Designing a minibinder for a sigma-70 region 4 protein

The target, an RNA polymerase sigma-70 region 4 domain-containing protein from Micrococcales: MSTIDSPTMEELRRLRSRRSVTDLSYQRVLRALAGEMTQSEIAAQLHVTQSAVSQALKTARNVEEVRPGFSGASPYEIAQRYAAGELDRERALDELVRWPYDAIARSDGYDALIVDEPATHTLEEVVRAYREGLIDQDMYVAVGRALRSSSA

The starting binder, 92 residues long: SYKGLSKKERELLALQEQFKTAAQHFIGDLKMFADDSEEEIEKMAERVKLVIKGKAGLDYPRELVKKYKAKAMKESLKEMEKLEKKIKKAKS

Folding the sequences together gives this model.
């Protein structure tokens, strides 16, 4: 219940995730509108300065587009939207299992430690989501087991 | 509460909690990357208790990393090793 008088760490973590994914959604909508409207027109309708819109668009230019068929641009974003309460467990699990992970992990390879590819999305993002508490251990394990089953 | 606990005692408890978290990450990784690992998971959970008490080292999780060769397990083991050293220093 978000109307509790005393704050909790669980509420803070949920709100942090909500804040992050709301910013991503805002940035994507803003960028889409800027393709059809001038910055001055957007500013007028938001009741802000054109300069504020210009700065927001600079921030938005590096945001990846949501992947068609998914709720985010990455496995990490999908986990954030789950932690934020936008996705239920079943949907988040389905999306994380279906994600087309890039294969760059080489546990015994010579270049496994070097990642210099923008927009590369590997299973490492699921590990990160787990480490950060966006998904619990049971969900983390379920993703891994489903991926092993589907790749067989 | 901090009543009756020194700064040193509070630091030790915090380090032990961080170690438990790193160990839970390792156990989750073991479940994630290993097939048919129930017995190994149980043994690892008992080792965590012993390591916190200072009665065992991290040899067993090192064996599991060699067996499964998962990068995630290596990273959680590195964190466990770092925290084990800090715990030993905080006790001395």
């Amino acid at each position: 219940m978000s109307t509790i008088d005393s704050p909790t760490m669980e509420e803070l973590r949920r709100l942090r995730s909500r804040r992050s994914v709301t910013d991503l959604s805002y940035q994507r909508v803003l960028r889409a509108l800027a393709g059809e409207m001038t910055q001055s027109e957007i500013a007028a309708q938001l009741h802000v300065t054109q300069s504020a819109v210009s700065q927001a668009l600079k921030t938005a230019r590096n945001v990846e587009e949501v992947r068609p068929g998914f709720s985010g641009a990455s496995p990490y974003e999908i986990a954030q939207r789950y932690a934020a309460g936008e996705l239920d467990r079943e949907r988040a699990l389905d999306e994380l299992v279906r994600w087309p992970y890039d294969a760059i992990a080489r546990s015994d390879g010579y270049d496994a430690l070097i990642v210099d590819e923008p927009a590369t999305h590997t299973l490492e993002e699921v590990v990160r989501a787990y480490r950060e508490g966006l998904i619990d251990q049971d969900m983390y394990v379920a993703v891994g087991r489903a991926l092993r089953s589907s790749s067989a | 509460s901090y009543k009756g606990l020194s700064k040193k005692e509070r630091e030790l408890l915090a380090l032990q909690e961080q170690f438990k978290t790193a160990a839970q990450h390792f156990i989750g990784d073991l479940k994630m990357f290993a097939d048919d690992s129930e017995e190994e998971i149980e043994k690892m959970a008992e080792r965590v208790k012993l390591v916190i008490k200072g009665k065992a080292g991290l040899d067993y999780p090192r064996e599991l990393v060699k067996k499964y060769k998962a990068k995630a397990m290596k990273e959680s083991l590195k964190e466990m090793e770092k925290l084990e050293k800090k715990i030993k220093k905080a006790k001395s």

The site is a helical surface combining nonpolar patches (L123, V127, V141, G144), tyrosines (Y130, Y140) and polar or charged residues (E124, R131, Q137, R145, R148). The binder meets it with helix 1, the following loop and helix 4. All structures and outcomes here are computed, not measured.

Each trial mutates the reference, the best design so far. Mutations always refer to the binder.

Problem 1. What do Q24N and H25Q, in helix 1, do to the starting design?

Solution. The modelled interaction gets stronger, and this becomes the reference. The shorter N24 keeps the backbone hydrogen bonds to target Y130 and Q137 but drops the side-chain bond to Q137. Q25, like histidine, lies against target Y130 and R131, and adds a hydrogen bond to the R131 backbone. Neither mutation can be credited alone.

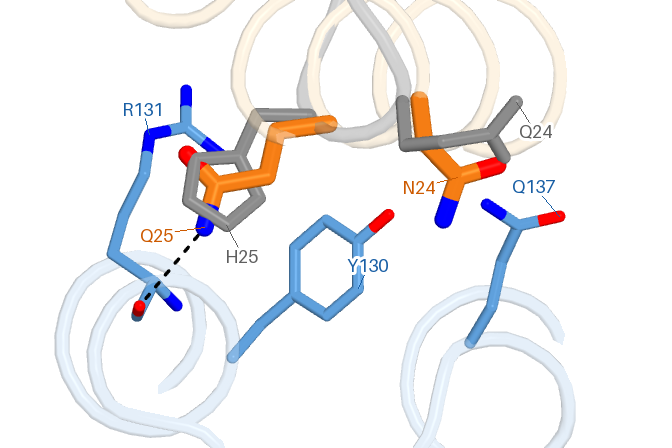
Q24N and H25Q beside target Y130, R131 and Q137, with old side chains gray, new ones orange and target residues blue. Only one of the repeated predictions is pictured each time, with dashes for its possible hydrogen bonds; the text follows the consensus of the predictions, so the two can differ.

Problem 2. What follows from D35E in the loop, V65A in helix 3 and A70P in a later loop?

Solution. The modelled interaction weakens. E35 keeps aspartate's charge but not its salt bridge to target R148, and A65 and P70 lose faint contacts around target Y110. Binder E75 also comes near target E124, where like charges may repel.

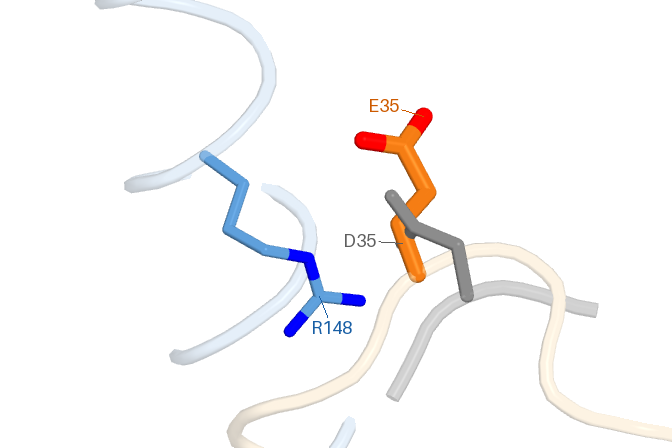
D35E with target R148.

Problem 3. How do G28M and F33Q in helix 1 fare with K74M in helix 4?

Solution. Predicted binding is weaker. M28 presses against target Y130, Q137 and Y140, which glycine only grazed, while polar Q33 leaves target L123 and M74 leaves target Y110. The binder moves and N24 loses its backbone bonds, perhaps because position 28 has little room.

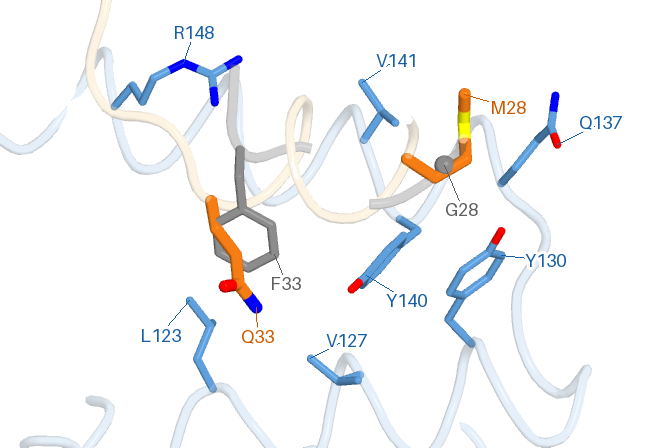
G28M and F33Q near target L123, Y130, Q137 and Y140.

Problem 4. What happens with M32I in helix 1 and A70V in a loop?

Solution. The modelled interaction gets much weaker, with no reliable placement of the binder. M32 had nestled among target L123, Y140 and G144, and branched isoleucine may fit there less well than flexible methionine. A70V could also contribute.

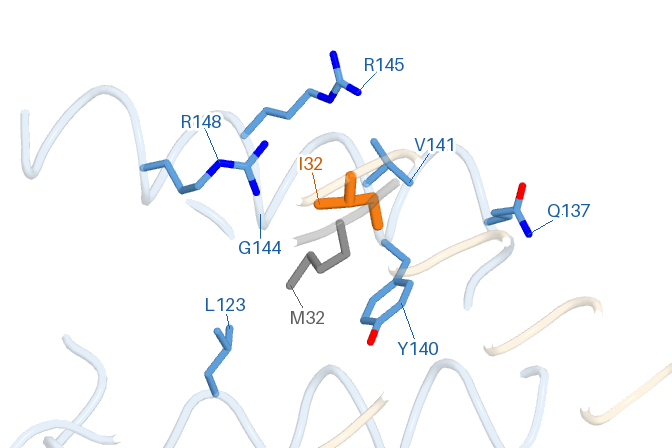
M32I laid onto the reference pose, near target L123, Y140 and G144.

Problem 5. What about F33L in helix 1 with S76T in helix 4?

Solution. Predicted binding drops sharply, and the binder's position becomes uncertain. F33 had only brushed target L123, Y140 and R148, and S76 target R131, so these light contacts do not explain the drop.

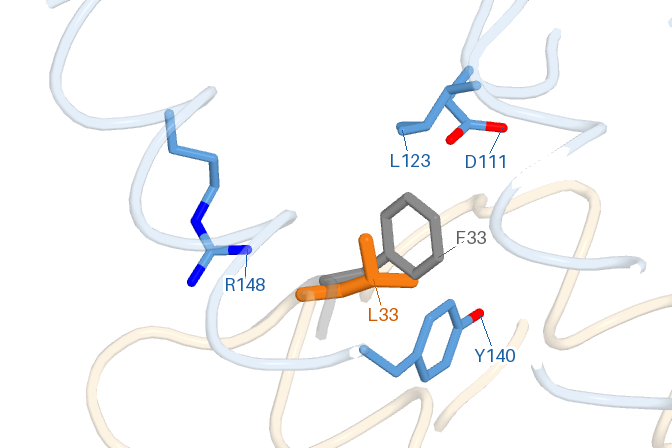
F33L laid onto the reference pose, near target L123, Y140 and R148.

Problem 6. What does M32Y do alone?

Solution. It makes the modelled interaction much weaker. Y32 retains target Y140, G144 and the backbone bond to R148, but loses L123. As with isoleucine, the likely issue is shape: a rigid ring may not reach where methionine does.

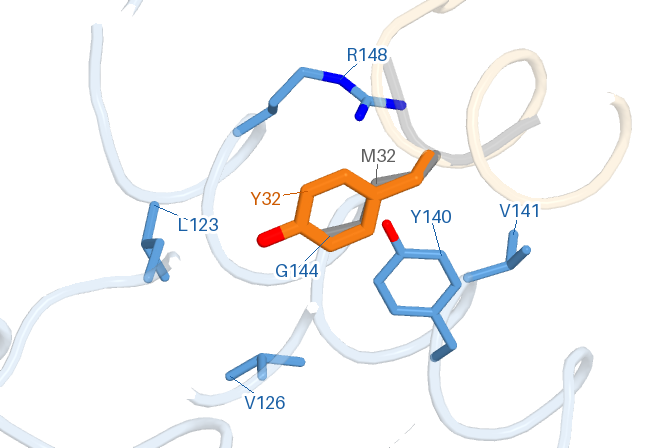
M32Y near target L123, Y140, G144 and R148.

Problem 7. How does the binder respond to Q25M, G28L and V65M?

Solution. The modelled interaction is far weaker. M25 cannot make glutamine's hydrogen bond to target R131, and M65 leaves target Y110. L28 meets target Y130, Q137 and Y140, and again the binder moves and N24 loses its backbone bonds, consistent with crowding at 28.

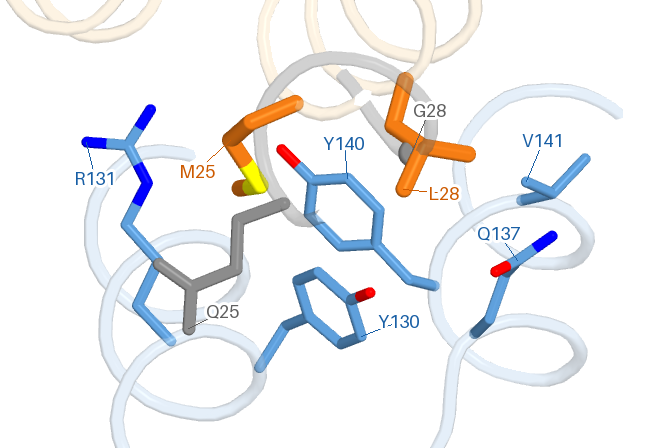
G28L and Q25M near target Y130, R131, Q137 and Y140.

Problem 8. What comes of Q25M with A70D and K74R?

Solution. Predicted binding weakens greatly. M25 still rests on target Y130 and R131 without the hydrogen bond, and neither D70 nor R74 holds a target contact. Binder M32 also loses target L123, and D35 its salt bridge to R148. The cause cannot be pinned on one mutation.

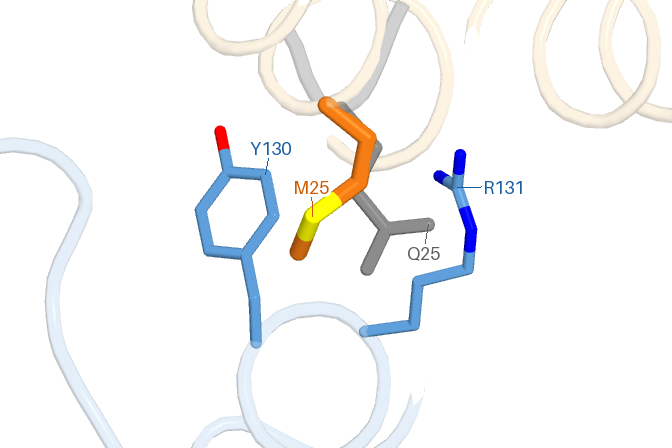
Q25M with target Y130 and R131.

Problem 9. What is the effect of D29E in helix 1 and K71R in helix 4?

Solution. The modelled interaction gets much weaker, and no dependable pose emerges. D29 had formed a salt bridge with target R131 and a hydrogen bond with Y140, while K71 paired with target E124. Both charges are preserved, so side-chain length or shape may matter.

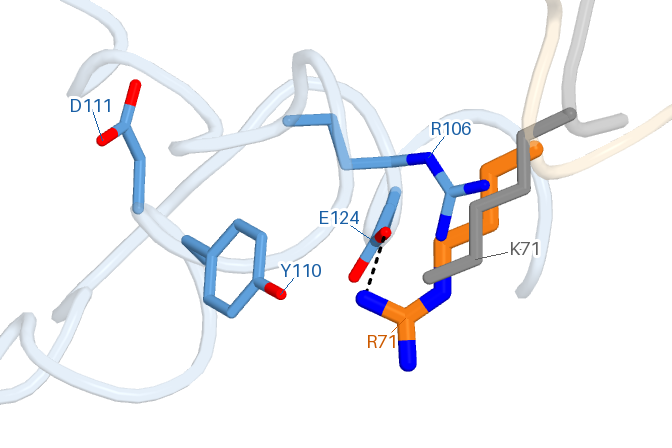
K71R near target Y110, D111 and E124.

Problem 10. How do D35L and K74R fare together?

Solution. A large fall in predicted binding leaves the pose unresolved. Leucine cannot replace D35's salt bridge to target R148, and arginine may not sit against target Y110 as K74 did. Their effects are not separable.

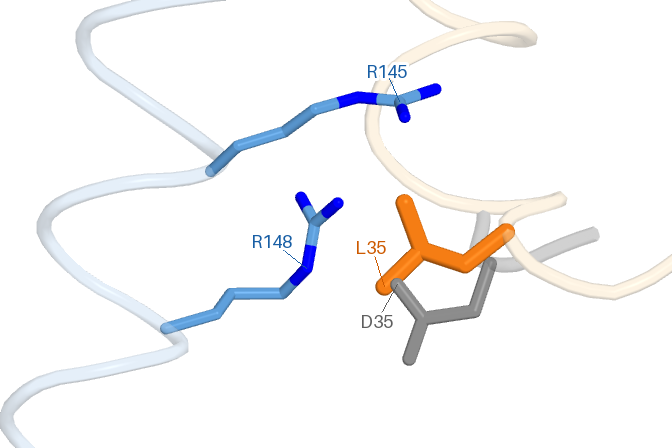
D35L laid onto the reference pose, near target R145 and R148.

Problem 11. What does S76W do alone?

Solution. The modelled interaction gets weaker. Tryptophan lies against target R131, which serine only skimmed, but the salt bridges from binder D29 to R131, D35 to R148 and K71 to E124 disappear. Despite a new bridge from binder E38 to target R145, the bulky ring seems to disturb more than it adds.

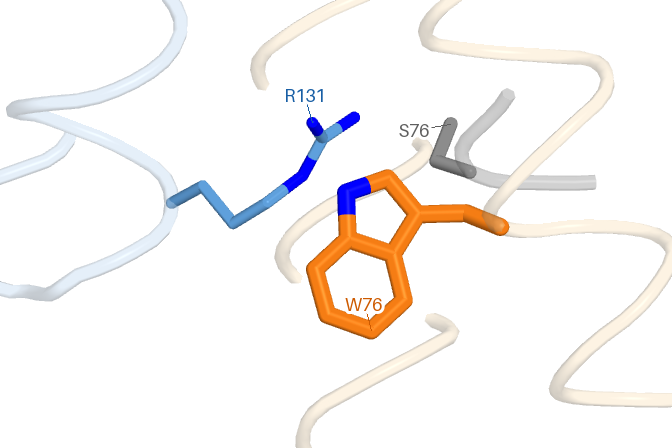
S76W with target R131.

Problem 12. What does A34G, in the loop after helix 1, do alone?

Solution. It strengthens the modelled interaction and gives the new reference. G34 itself hardly reaches target R148. However, binder F33 now contacts target V127, and a salt bridge from D36 to target R145 replaces that from D35 to R148. Glycine's flexibility may let the loop resettle.

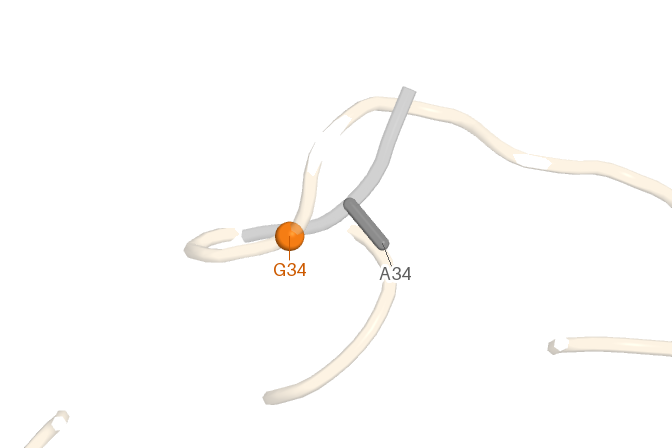
A34G, with no target residue close enough to be drawn.

Problem 13. What follows from D29S and V65I?

Solution. Predicted binding is much weaker, with no trustworthy placement. Serine is short and uncharged, so it cannot reproduce D29's salt bridge to target R131. That is a plausible cause, though V65 had rested on target Y110 and changes too.

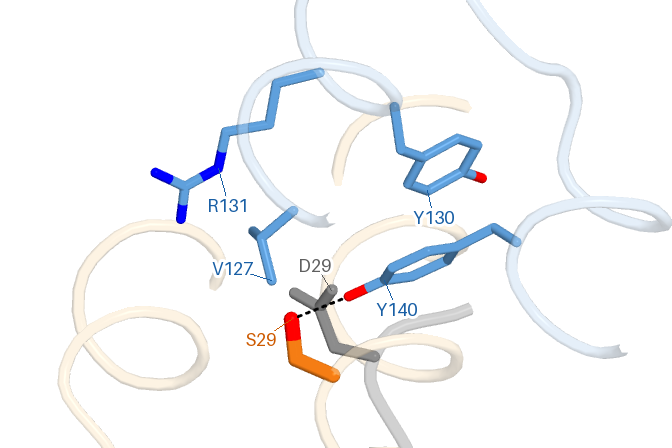
D29S near target V127, Y130, R131 and Y140.

Problem 14. What do K74E and S76T do in helix 4?

Solution. The modelled interaction stays about the same, and the reference stands. E74 leaves target Y110, while T76 hydrogen-bonds to target R131. Binder E38 and E75 gain salt bridges as D36 loses its own and N24 and K31 lose hydrogen bonds to target Q137, so the changes may cancel. Threonine's acceptance here casts suspicion on F33L in trial 5.

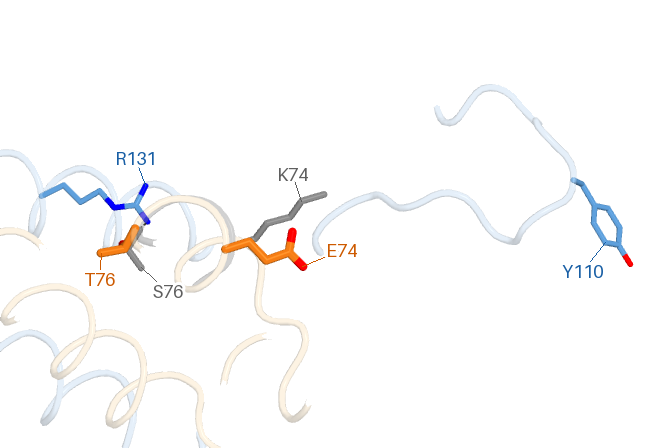
S76T and K74E with target Y110 and R131.

Problem 15. What does G28Y do alone?

Solution. The modelled interaction becomes far weaker, and the binder finds no settled position. G28 sits close to target Y130, Q137, Y140 and V141. With the methionine and leucine results, this suggests that a large side chain obstructs helix 1's approach.

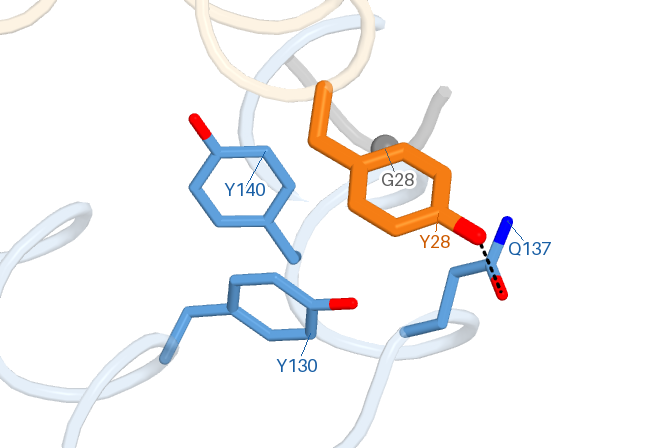
G28Y near target Y130, Q137 and Y140.

Problem 16. How do D29E and K31I fare in helix 1?

Solution. Predicted binding falls steeply, again without a reliable pose. K31 had lain along target V141 and hydrogen-bonded to Q137, a bond isoleucine's side chain cannot make. Glutamate may also overshoot aspartate's position between target R131 and Y140.

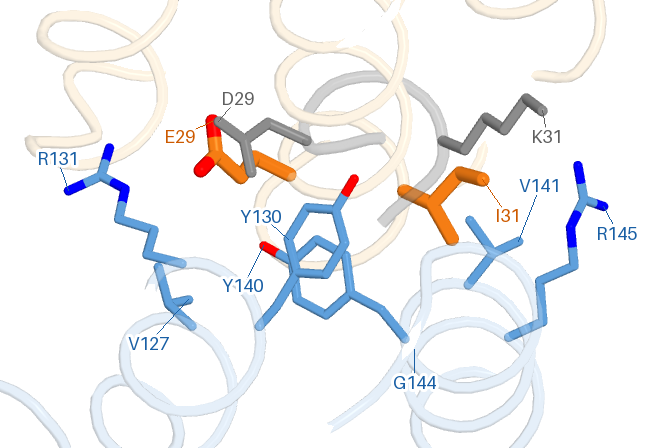
K31I and D29E near target R131, Y140 and V141.

Problem 17. What happens with Q25H, G34A and A72Y?

Solution. The modelled interaction gets stronger, making this the reference. In helix 4, Y72 keeps alanine's contact with target V127 and backbone bond to R131, and extends to E124. H25 lies against target Y130 and R131, while A34 makes no lasting contact. Binder E38 takes over target R145 from D36, and K71 loses its bridge to E124. The tyrosine's broader surface plausibly helps, but it is not tested alone.

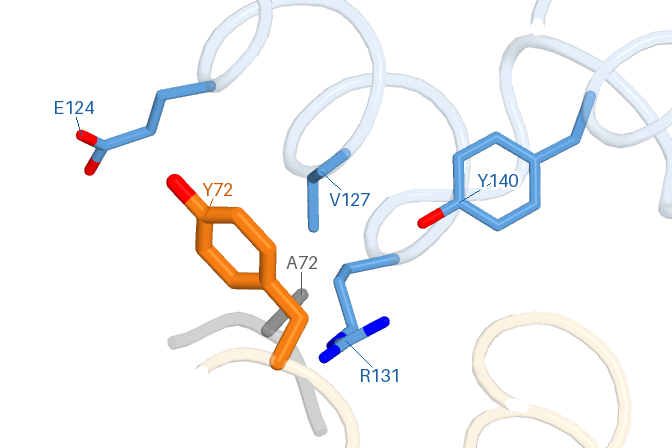
A72Y near target E124, V127, R131 and Y140.

The design from trial 17 is the overall best: SYKGLSKKERELLALQEQFKTAANHFIGDLKMFADDSEEEIEKMAERVKLVIKGKAGLDYPRELVKKYKAKYMKESLKEMEKLEKKIKKAKS

Its predicted interface is confident and its modelled interaction much stronger than the start's. With H25 and A34 restored, it differs from the start only by Q24N and A72Y.

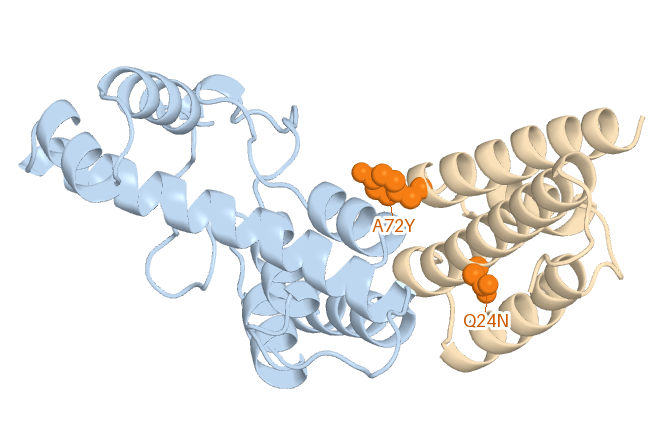
The final complex, with the target pale blue, the binder pale orange and side chains that differ from the start as orange spheres.

The predictions favor a close-fitting helix 1: glycine at 28, flexible methionine at 32 against target L123, Y140 and G144, and phenylalanine at 33 against L123 and V127. Around these, they favor binder D29 for target R131 and Y140, K31 for Q137 and V141, N24 bonding through its backbone to Y130 and Q137, and histidine or glutamine at 25. Tyrosine at 72 covers target E124 and V127, and a nearby acidic residue, here E38, pairs with R145.

The predictions disfavor bulk at 28, tyrosine at 32 and tryptophan at 76. Replacing D29 or F33, or putting isoleucine at 31 or 32, also accompanies weaker modelled binding, though only in combined mutations.